The site on this GYD domain-containing protein poses a problem of mixed chemistry. Its helices present methionine, isoleucine, phenylalanine and several alanines alongside lysine, arginine and histidine, so a binder has to cover nonpolar surface while accommodating charged and polar groups. Here the binder was a nanobody. All structures and binding outcomes described were computed, not measured.

Target sequence: MALETYLVQVAFTAEAMAGLVKHPENRLSSMIPIVEKMGGKFIGSWISFGEYDSIAVIEMPDHVHIKAFSMAAMAGGGLRHFHITPMISFEKGVEAMKLAGSLAYQAPQED

Starting nanobody: EVQLVESGGGVVQPGGSLRLSCAASGFTLGDYSMYWYRQAAGIERELIAYIGPDGSTNYVDSVKGRFTISRDNSENTMYLQMNSLRAEDTGLYYCARFVFVGNPEPYGIDLEQHWGQGTLVTVSS

Structure prediction before any mutation:
């Protein structure tokens, strides 16, 4: 099945974070089956530093699947931010580089 | 109440064809992404194909070119046309509707799942 790859970054509300500190748990095990049932693949997840609290790399069948996932997550009320970055493989990136090289352009550092 | 009922399974020789039906009630089938799964003996259910509300389709490689999803919104029914059947296509075939739902927990995602009862496809020589 053809899948698209997404970087997902989430931030918790203060209330949700306080709950996790009080009752620590890893909830990723419950999300993996949900992603897989939709035809997706859970590649990995990490607790992150800075503006976001957690990062994941997920494959999903299309943009609608990942967007619906994000909408449901936000509607649950424990997140204050859910950021999705669609990603392409390096092989697709090379296709894009070849297309870009066939166009006339001037880069700012070229004079 | 959301219900899904599969039909059209049967016994067929390799190379044969079958058309499965998934009749939906309690919701408008064309408003949702709908999925076909199959389960061979001793194996977990595997997703084989889906159709989106806009009619877009996707298939796993093992069935691509041989299976075709379609639907008839006036009958609220989805179909799976299976051609060039092989012994490895034997299994119980399910249709499904999945909806992501939020809950108040951190990472608060659940999956609301509706499955049919399955229809058996046997491909034997």
């Amino acid at each position: 099945m053809a899948l698209e790859t997404y970087l997902v970054q989430v931030a918790f509300t203060a209330e949700a974070m306080a709950g996790l500190v009080k009752h620590p748990e890893n909830r990723l095990s419950s999300m993996i089956p949900i992603v897989e049932k939709m035809g997706g693949k859970f590649i990995g997840s990490w607790i992150s530093f800075g503006e976001y609290d957690s990062i994941a790399v997920i494959e999903m069948p299309d943009h609608v699947h990942i967007k619906a996932f994000s909408m449901a997550a936000m509607a649950g009320g424990g997140l204050r931010h859910f950021h999705i970055t669609p990603m392409i493989s390096f092989e697709k990136g090379v296709e894009a580089m070849k297309l870009a090289g066939s166009l006339a352009y001037q880069a700012p550092q070229e004079d | 109440e959301v219900q899904l009922v599969e039909s059209g399974g049967g016994v067929v020789q390799p190379g044969g064809s079958l058309r499965l039906s998934c009749a939906a009630s309690g919701f408008t089938l064309g408003d949702y992404s709908m999925y076909w799964y199959r389960q061979a003996a001793g194996i977990e259910r595997e997703l084989i194909a889906y159709i989106g509300p806009d009619g877009s389709t996707n298939y796993v490689d093992s069935v691509k070119g041989r299976f075709t999803i379609s639907r008839d919104n006036s009958e609220n029914t989805m179909y799976l046309q299976m051609n060039s059947l092989r012994a490895e296509d034997t299994g119980l075939y399910y249709c499904a509707r999945f909806v992501f739902v939020g809950n108040p927990e951190p990472y608060g995602i659940d999956l609301e799942q509706h499955w049919g009862q399955g229809t058996l496809v046997t491909v034997s020589s």

Numbering runs sequentially along each chain, not by an antibody scheme. Each step edited the nanobody and was compared with the parent, the best design up to that point.

## Step 1: position 100

Leucine in place of Phe100, in CDR3, was predicted to be harmless, though it was not adopted. Leucine kept the ring's contacts with target Met38, Ala68 and Phe69 but lost target Ile34, and some contacts elsewhere lapsed. A smaller hydrophobic group apparently sufficed for this nonpolar patch.

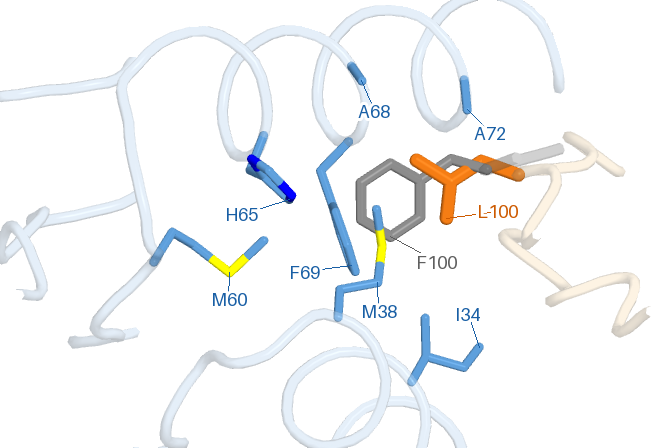
Leucine (orange) in place of Phe100 (gray), with target residues including Ile34, Met38 and Phe69 in blue. Here and below, any dashes link polar atoms that lie close in one sampled model; the description keeps to bonds found in a majority of the models.

## Step 2: position 113

Glutamate in place of Gln113, in CDR3, was predicted to be tolerated. A hydrogen bond to target Lys37 became a salt bridge, and binder Phe100 gained contact with target Ala72. The cost of desolvating the charges may have offset their attraction, and the parent stayed.

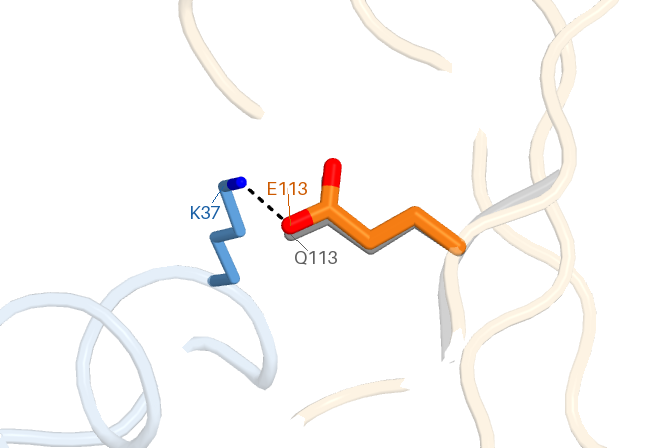
Glutamate in place of Gln113, beside target Lys37.

## Step 3: positions 50, 58, 102

Phenylalanine in place of Tyr50, aspartate in place of Asn58 and arginine in place of Gly102 together ranked far lower. In the parent's CDR2, Tyr50 lay against target Met1, Pro61 and His65, while Asn58 hydrogen-bonded to the backbone of target Ala2. The variant could not be placed reliably, and no single edit could be blamed.

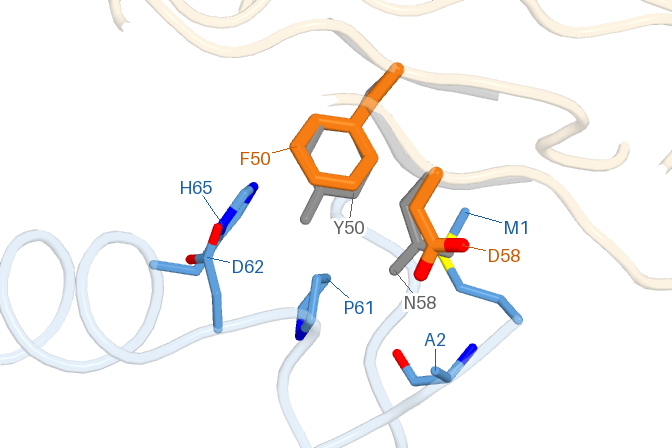
Phenylalanine in place of Tyr50 and aspartate in place of Asn58, overlaid on the parent's pose near target Met1, Ala2 and His65.

## Step 4: position 113

Tyrosine in place of Gln113 was predicted to be harmful, and left the binding geometry uncertain. Glutamine and glutamate had both offered target Lys37 a flexible polar partner, a role that a rigid ring may fill poorly.

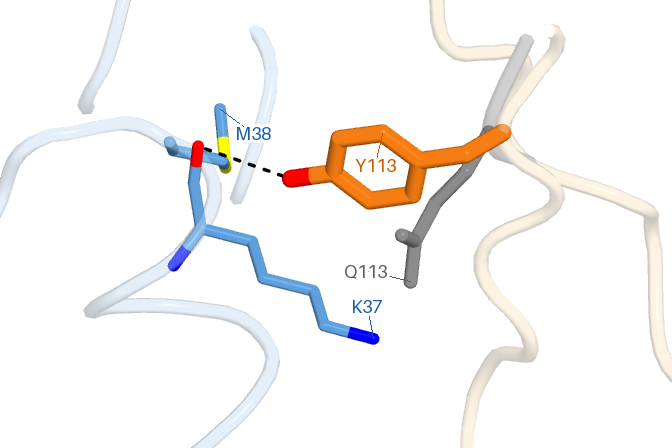
Tyrosine in place of Gln113, with target Lys37 and Met38.

## Step 5: position 101

Methionine in place of Val101, in CDR3, was predicted to be severely damaging. Valine only grazed target Ala72, and the variant gave no dependable model, so contacts did not explain the loss.

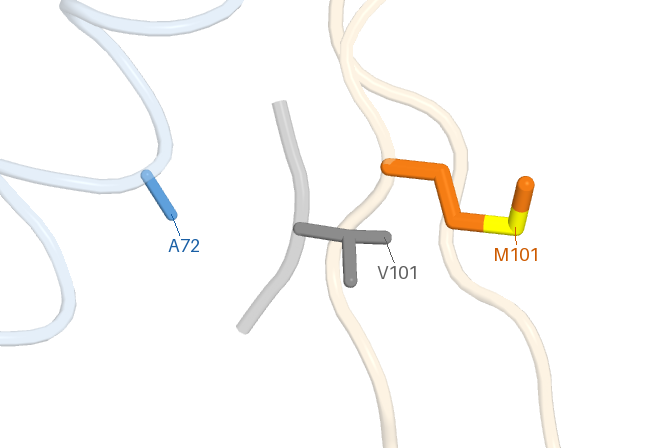
Methionine in place of Val101, near target Ala72.

## Step 6: positions 35, 50, 103

With aspartate in place of Tyr35, phenylalanine in place of Tyr50 and serine in place of Asn103, the design ranked far lower. In CDR1, Tyr35 had touched target Met38 and hydrogen-bonded to target His65. A short carboxylate might manage neither, but the edits were not separated and no clear pose emerged.

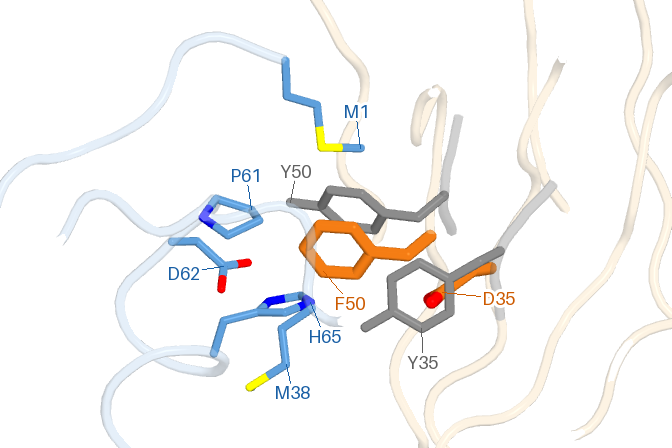
Phenylalanine in place of Tyr50 and aspartate in place of Tyr35, with target Met1, Met38 and His65.

## Step 7: position 102

Leucine in place of Gly102 was predicted to be very harmful. This CDR3 glycine had brushed target Ala72 and Gly76; the leucine variant found no convincing fit. The position may lack room for a side chain or need glycine's backbone freedom, consistent with the arginine variant in step 3.

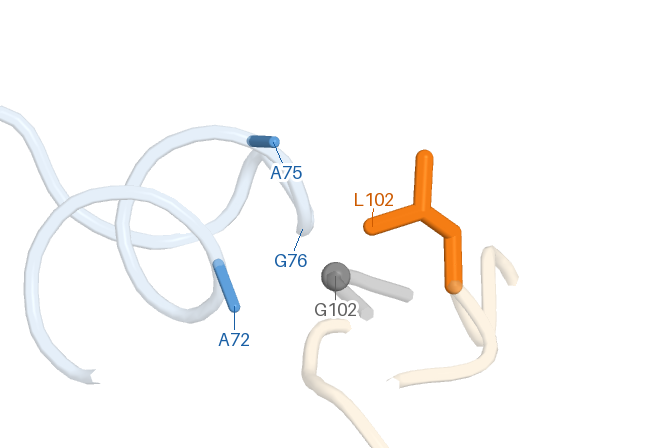
Leucine in place of Gly102, near target Ala72, Ala75 and Gly76.

## Step 8: position 101

Leucine in place of Val101 ranked far lower, with no trustworthy complex. Since leucine and methionine are both hydrophobic, valine's shape probably mattered more than its faint contact with target Ala72. Its branching next to the backbone may help set the conformation of CDR3.

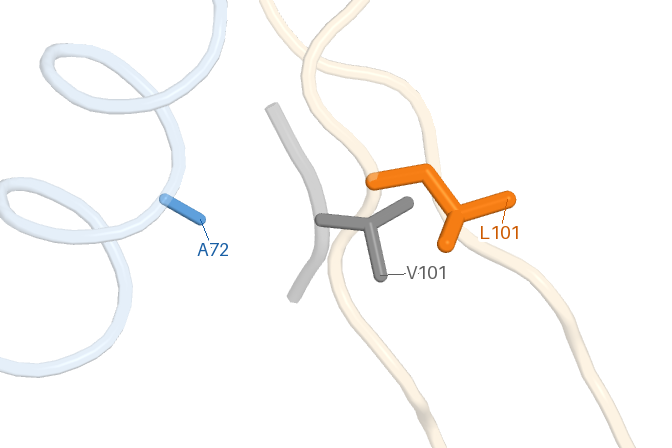
Leucine in place of Val101, near target Ala72.

## Step 9: positions 58, 100, 107

Aspartate in place of Asn58, leucine in place of Phe100 and phenylalanine in place of Tyr107 were jointly predicted to be damaging. The new contacts were uncertain, but phenylalanine lacks the hydroxyl with which Tyr107, in CDR3, had bonded to target Ser54. Leucine alone had been tolerated, pointing to the other edits or the combination.

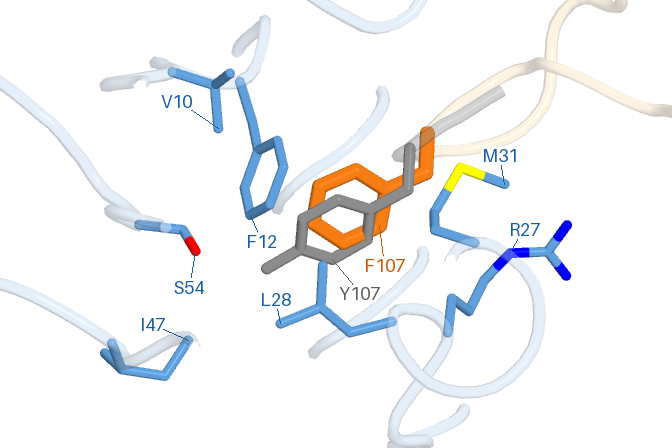
Phenylalanine in place of Tyr107, with target Phe12, Arg27, Met31 and Ser54.

## Step 10: positions 58, 100, 107

The ranking fell steeply with valine in place of Asn58, histidine in place of Phe100 and methionine in place of Tyr107. These edits removed a hydrogen-bonding amide, made position 100 more polar and took away the ring that had met target Phe12, Arg27 and Met31. Without a reliable structure, any of them could have contributed.

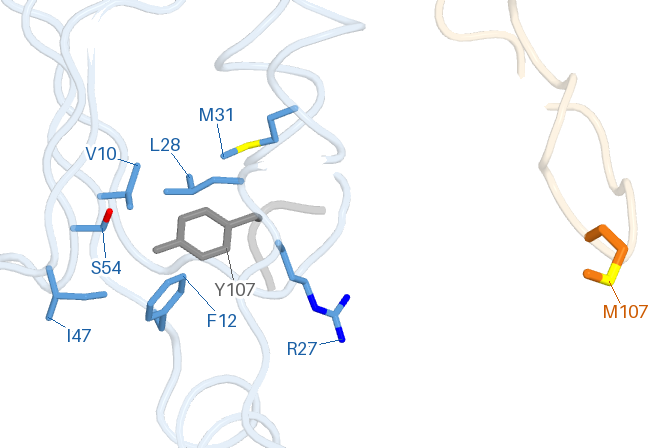
Methionine in place of Tyr107, overlaid on the parent's pose near target Phe12, Arg27 and Met31.

## Step 11: position 100

Tyrosine in place of Phe100 was predicted to be highly damaging. Phenylalanine had sat among target Ile34, Met38, Ala68 and Phe69, whose side chains offer a hydroxyl no good partner. Although the variant's placement was unresolved, the added group probably brought unwelcome polarity or crowding.

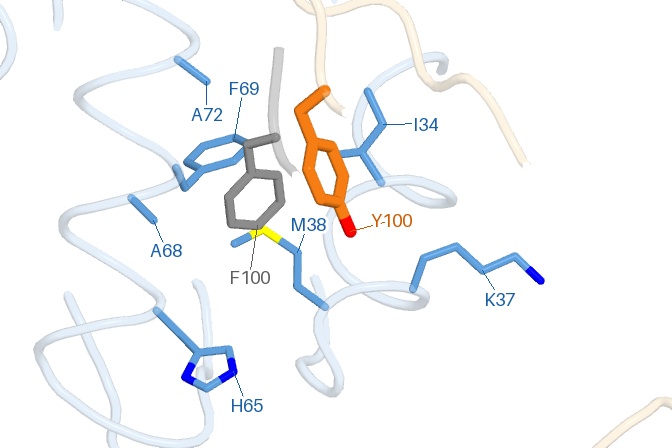
Tyrosine in place of Phe100, with target Ile34, Met38, Ala68 and Phe69.

## Step 12: positions 103, 107, 113

A variant with arginine in place of Asn103, glycine in place of Tyr107 and aspartate in place of Gln113 ranked lower. Binder Asn103 had only skimmed target Gly76 and Gly77, so losing the ring at 107 or shortening the partner of target Lys37 seemed likelier causes. No firm pose was available to check this.

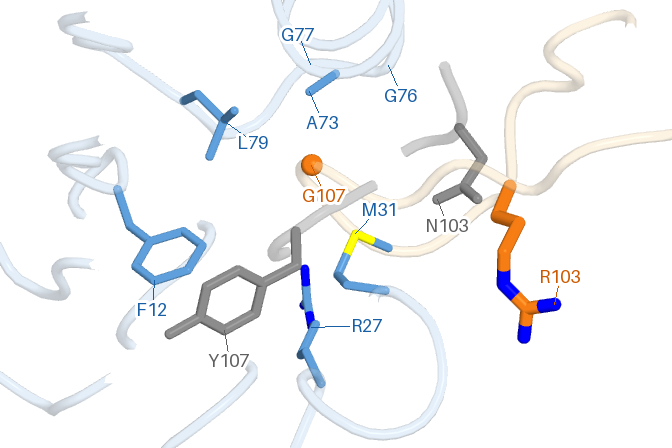
Glycine in place of Tyr107 and arginine in place of Asn103, with target Phe12, Arg27 and Gly76.

## Step 13: positions 35, 100, 105

Asparagine in place of Tyr35, aspartate in place of Phe100 and leucine in place of Glu105 were predicted to be very harmful together. Binder Glu105 had formed a salt bridge with target Arg27, which leucine cannot make, and a charge at 100 would face nonpolar surface. Both were plausible costs, but the complex was poorly defined. The starting design remained the parent.

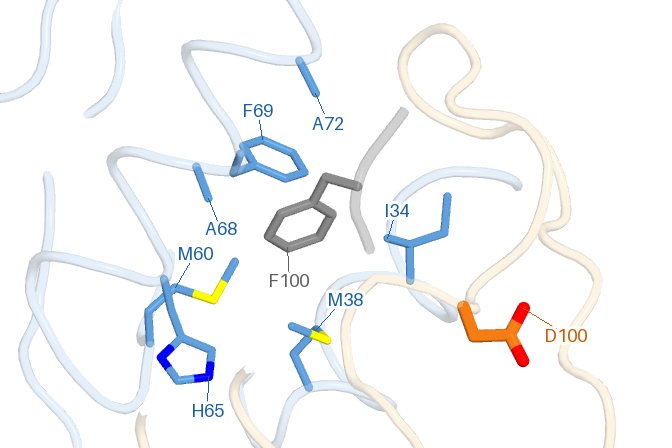
Aspartate in place of Phe100, overlaid on the parent's pose near target Ile34, Met38 and Phe69.

## Step 14: position 33

Tyrosine in place of Ser33, in CDR1, was predicted to be helpful and was carried forward. Serine had scarcely reached target His65, whereas the ring rested against both that residue and target Val64. The gain from this lone edit probably came from covering helix surface beyond serine's reach.

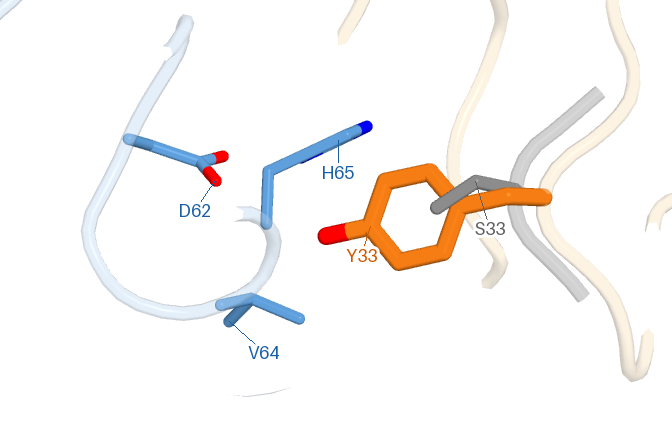
Tyrosine in place of Ser33, with target Asp62, Val64 and His65.

## Step 15: positions 35, 107, 113

Histidine in place of Tyr35, serine in place of Tyr107 and lysine in place of Gln113 ranked far lower than the new parent. The tyrosines had supplied a hydrogen bond to target His65 and packing against target Phe12 and Arg27, respectively. Lysine might also repel target Lys37, though the model was too uncertain to show it.

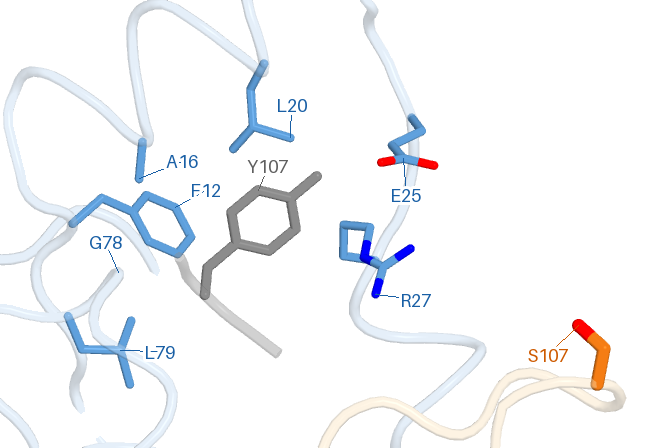
Serine in place of Tyr107, overlaid on the parent's pose near target Phe12 and Arg27.

## Step 16: positions 50, 59, 107

Combining phenylalanine in place of Tyr50, asparagine in place of Tyr59 and glutamine in place of Tyr107 was predicted to be severely damaging, and gave no credible pose. Binder Tyr59 had bonded to target Met1 backbone to backbone, which asparagine could in principle preserve. All three variants with phenylalanine at 50 had fared badly, but none isolated it.

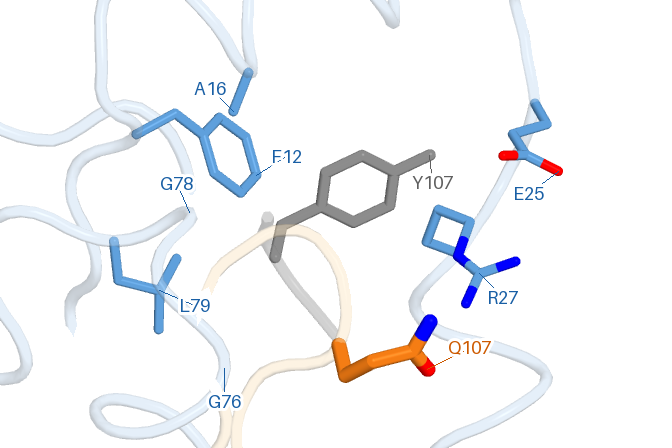
Glutamine in place of Tyr107, overlaid on the parent's pose near target Phe12 and Arg27.

## Step 17: positions 105, 106, 107

Proline in place of Glu105, arginine in place of Pro106 and phenylalanine in place of Tyr107 were predicted to be advantageous, and all entered the parent. The salt bridge from 105 to target Arg27 disappeared, as did the contact from 106 to target Ala16. Instead, the backbone of binder Arg106 and Phe107 hydrogen-bonded to target Arg27, and the ring moved from target Phe12 and Arg27 onto target Gly77 and Gly78. Glycines leave their backbone open to a flat ring, and the gain may have reflected a rearrangement of the whole segment.

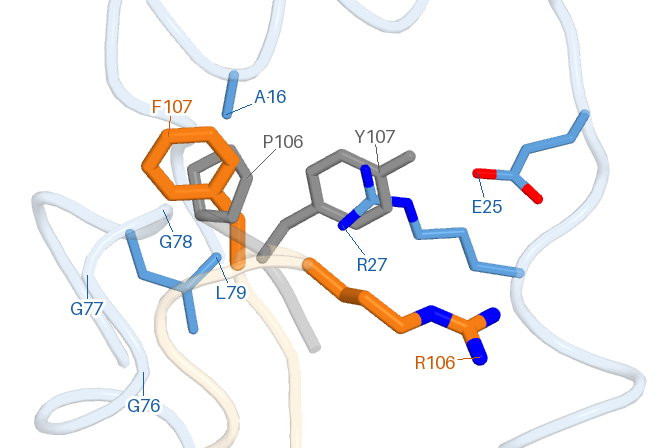
Phenylalanine in place of Tyr107 and arginine in place of Pro106, with target Arg27, Gly77 and Gly78.

## Step 18: positions 58, 100, 101

Aspartate in place of Asn58, leucine in place of Phe100 and tyrosine in place of Val101 ranked lower and were dropped. Aspartate still touched target Met1 but lost the hydrogen bond to the backbone of target Ala2, perhaps because it lacks the amide's donor. Leucine gave up target Ile34 and His65, while tyrosine, like valine, only grazed target Ala72. Elsewhere, packing around target Met38 thinned, though new contacts formed with target Met1 and Lys37.

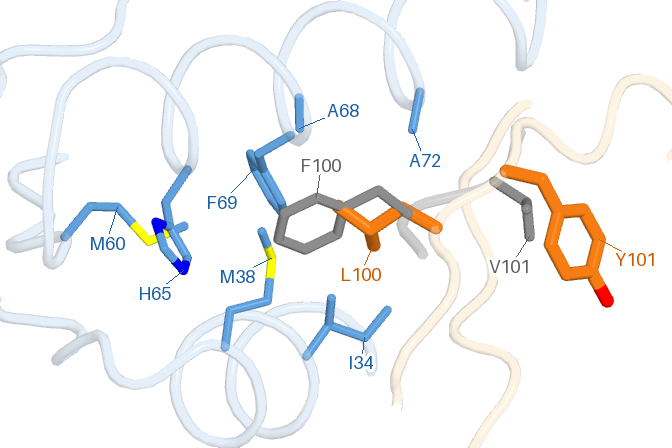
Leucine in place of Phe100 and tyrosine in place of Val101, with target Met38, Phe69 and Ala72.

## Step 19: positions 100, 105, 107

With leucine in place of Phe100, glutamate in place of Pro105 and tyrosine in place of Phe107, the design ranked higher and became the parent. Leucine retained target Met38, Ala68 and Phe69 but not target Ile34 or His65, and position 105 still made no lasting contact. Tyrosine stayed on the target glycines and added target Ala16, while both backbone bonds to target Arg27 were lost. These contacts did not clearly explain the gain, which belonged to the three edits jointly.

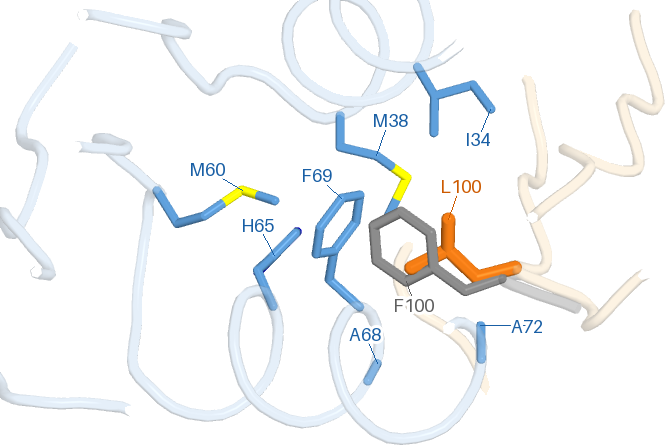
Leucine in place of Phe100, with target Met38, Ala68 and Phe69.

## The design and its target

The step 19 design was the best overall, ranking far higher than the start, with a confidently predicted interface. Its net edits were tyrosine in place of Ser33, leucine in place of Phe100 and arginine in place of Pro106.

Final nanobody: EVQLVESGGGVVQPGGSLRLSCAASGFTLGDYYMYWYRQAAGIERELIAYIGPDGSTNYVDSVKGRFTISRDNSENTMYLQMNSLRAEDTGLYYCARFVLVGNPERYGIDLEQHWGQGTLVTVSS

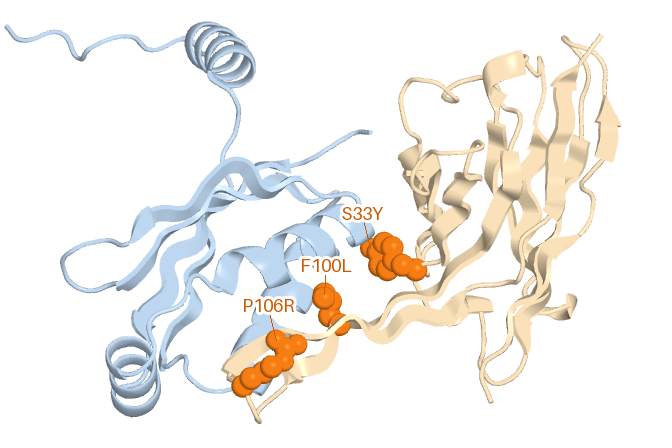
The final complex, with the target pale blue, the binder pale orange and side chains differing from the start as orange spheres.

The predictions favored a hydrophobic centre in CDR3, where Leu100, Ile109 and Leu111 covered the target helices around Ile34, Met38 and Phe69. Position 100 accepted leucine or phenylalanine. Around this centre they favored aromatic side chains, with binder Tyr33, Tyr35 and Tyr50 gathered at target His65, the first also hydrogen-bonding to target Asp62, and a ring at 107 over the target's glycine loop. Polar partners completed the modelled interface: asparagine at 58 for the backbone of target Ala2, and glutamine or glutamate at 113 for target Lys37.

On the evidence of single edits, the predictions disfavored tyrosine at binder positions 100 and 113, methionine or leucine at 101, and leucine at 102, even though Val101 and Gly102 hardly met the target. Less certainly, because those edits came in groups, they also disfavored histidine or aspartate at 100, a nonaromatic residue at 107, and replacing binder Tyr35, Tyr50 or Asn58.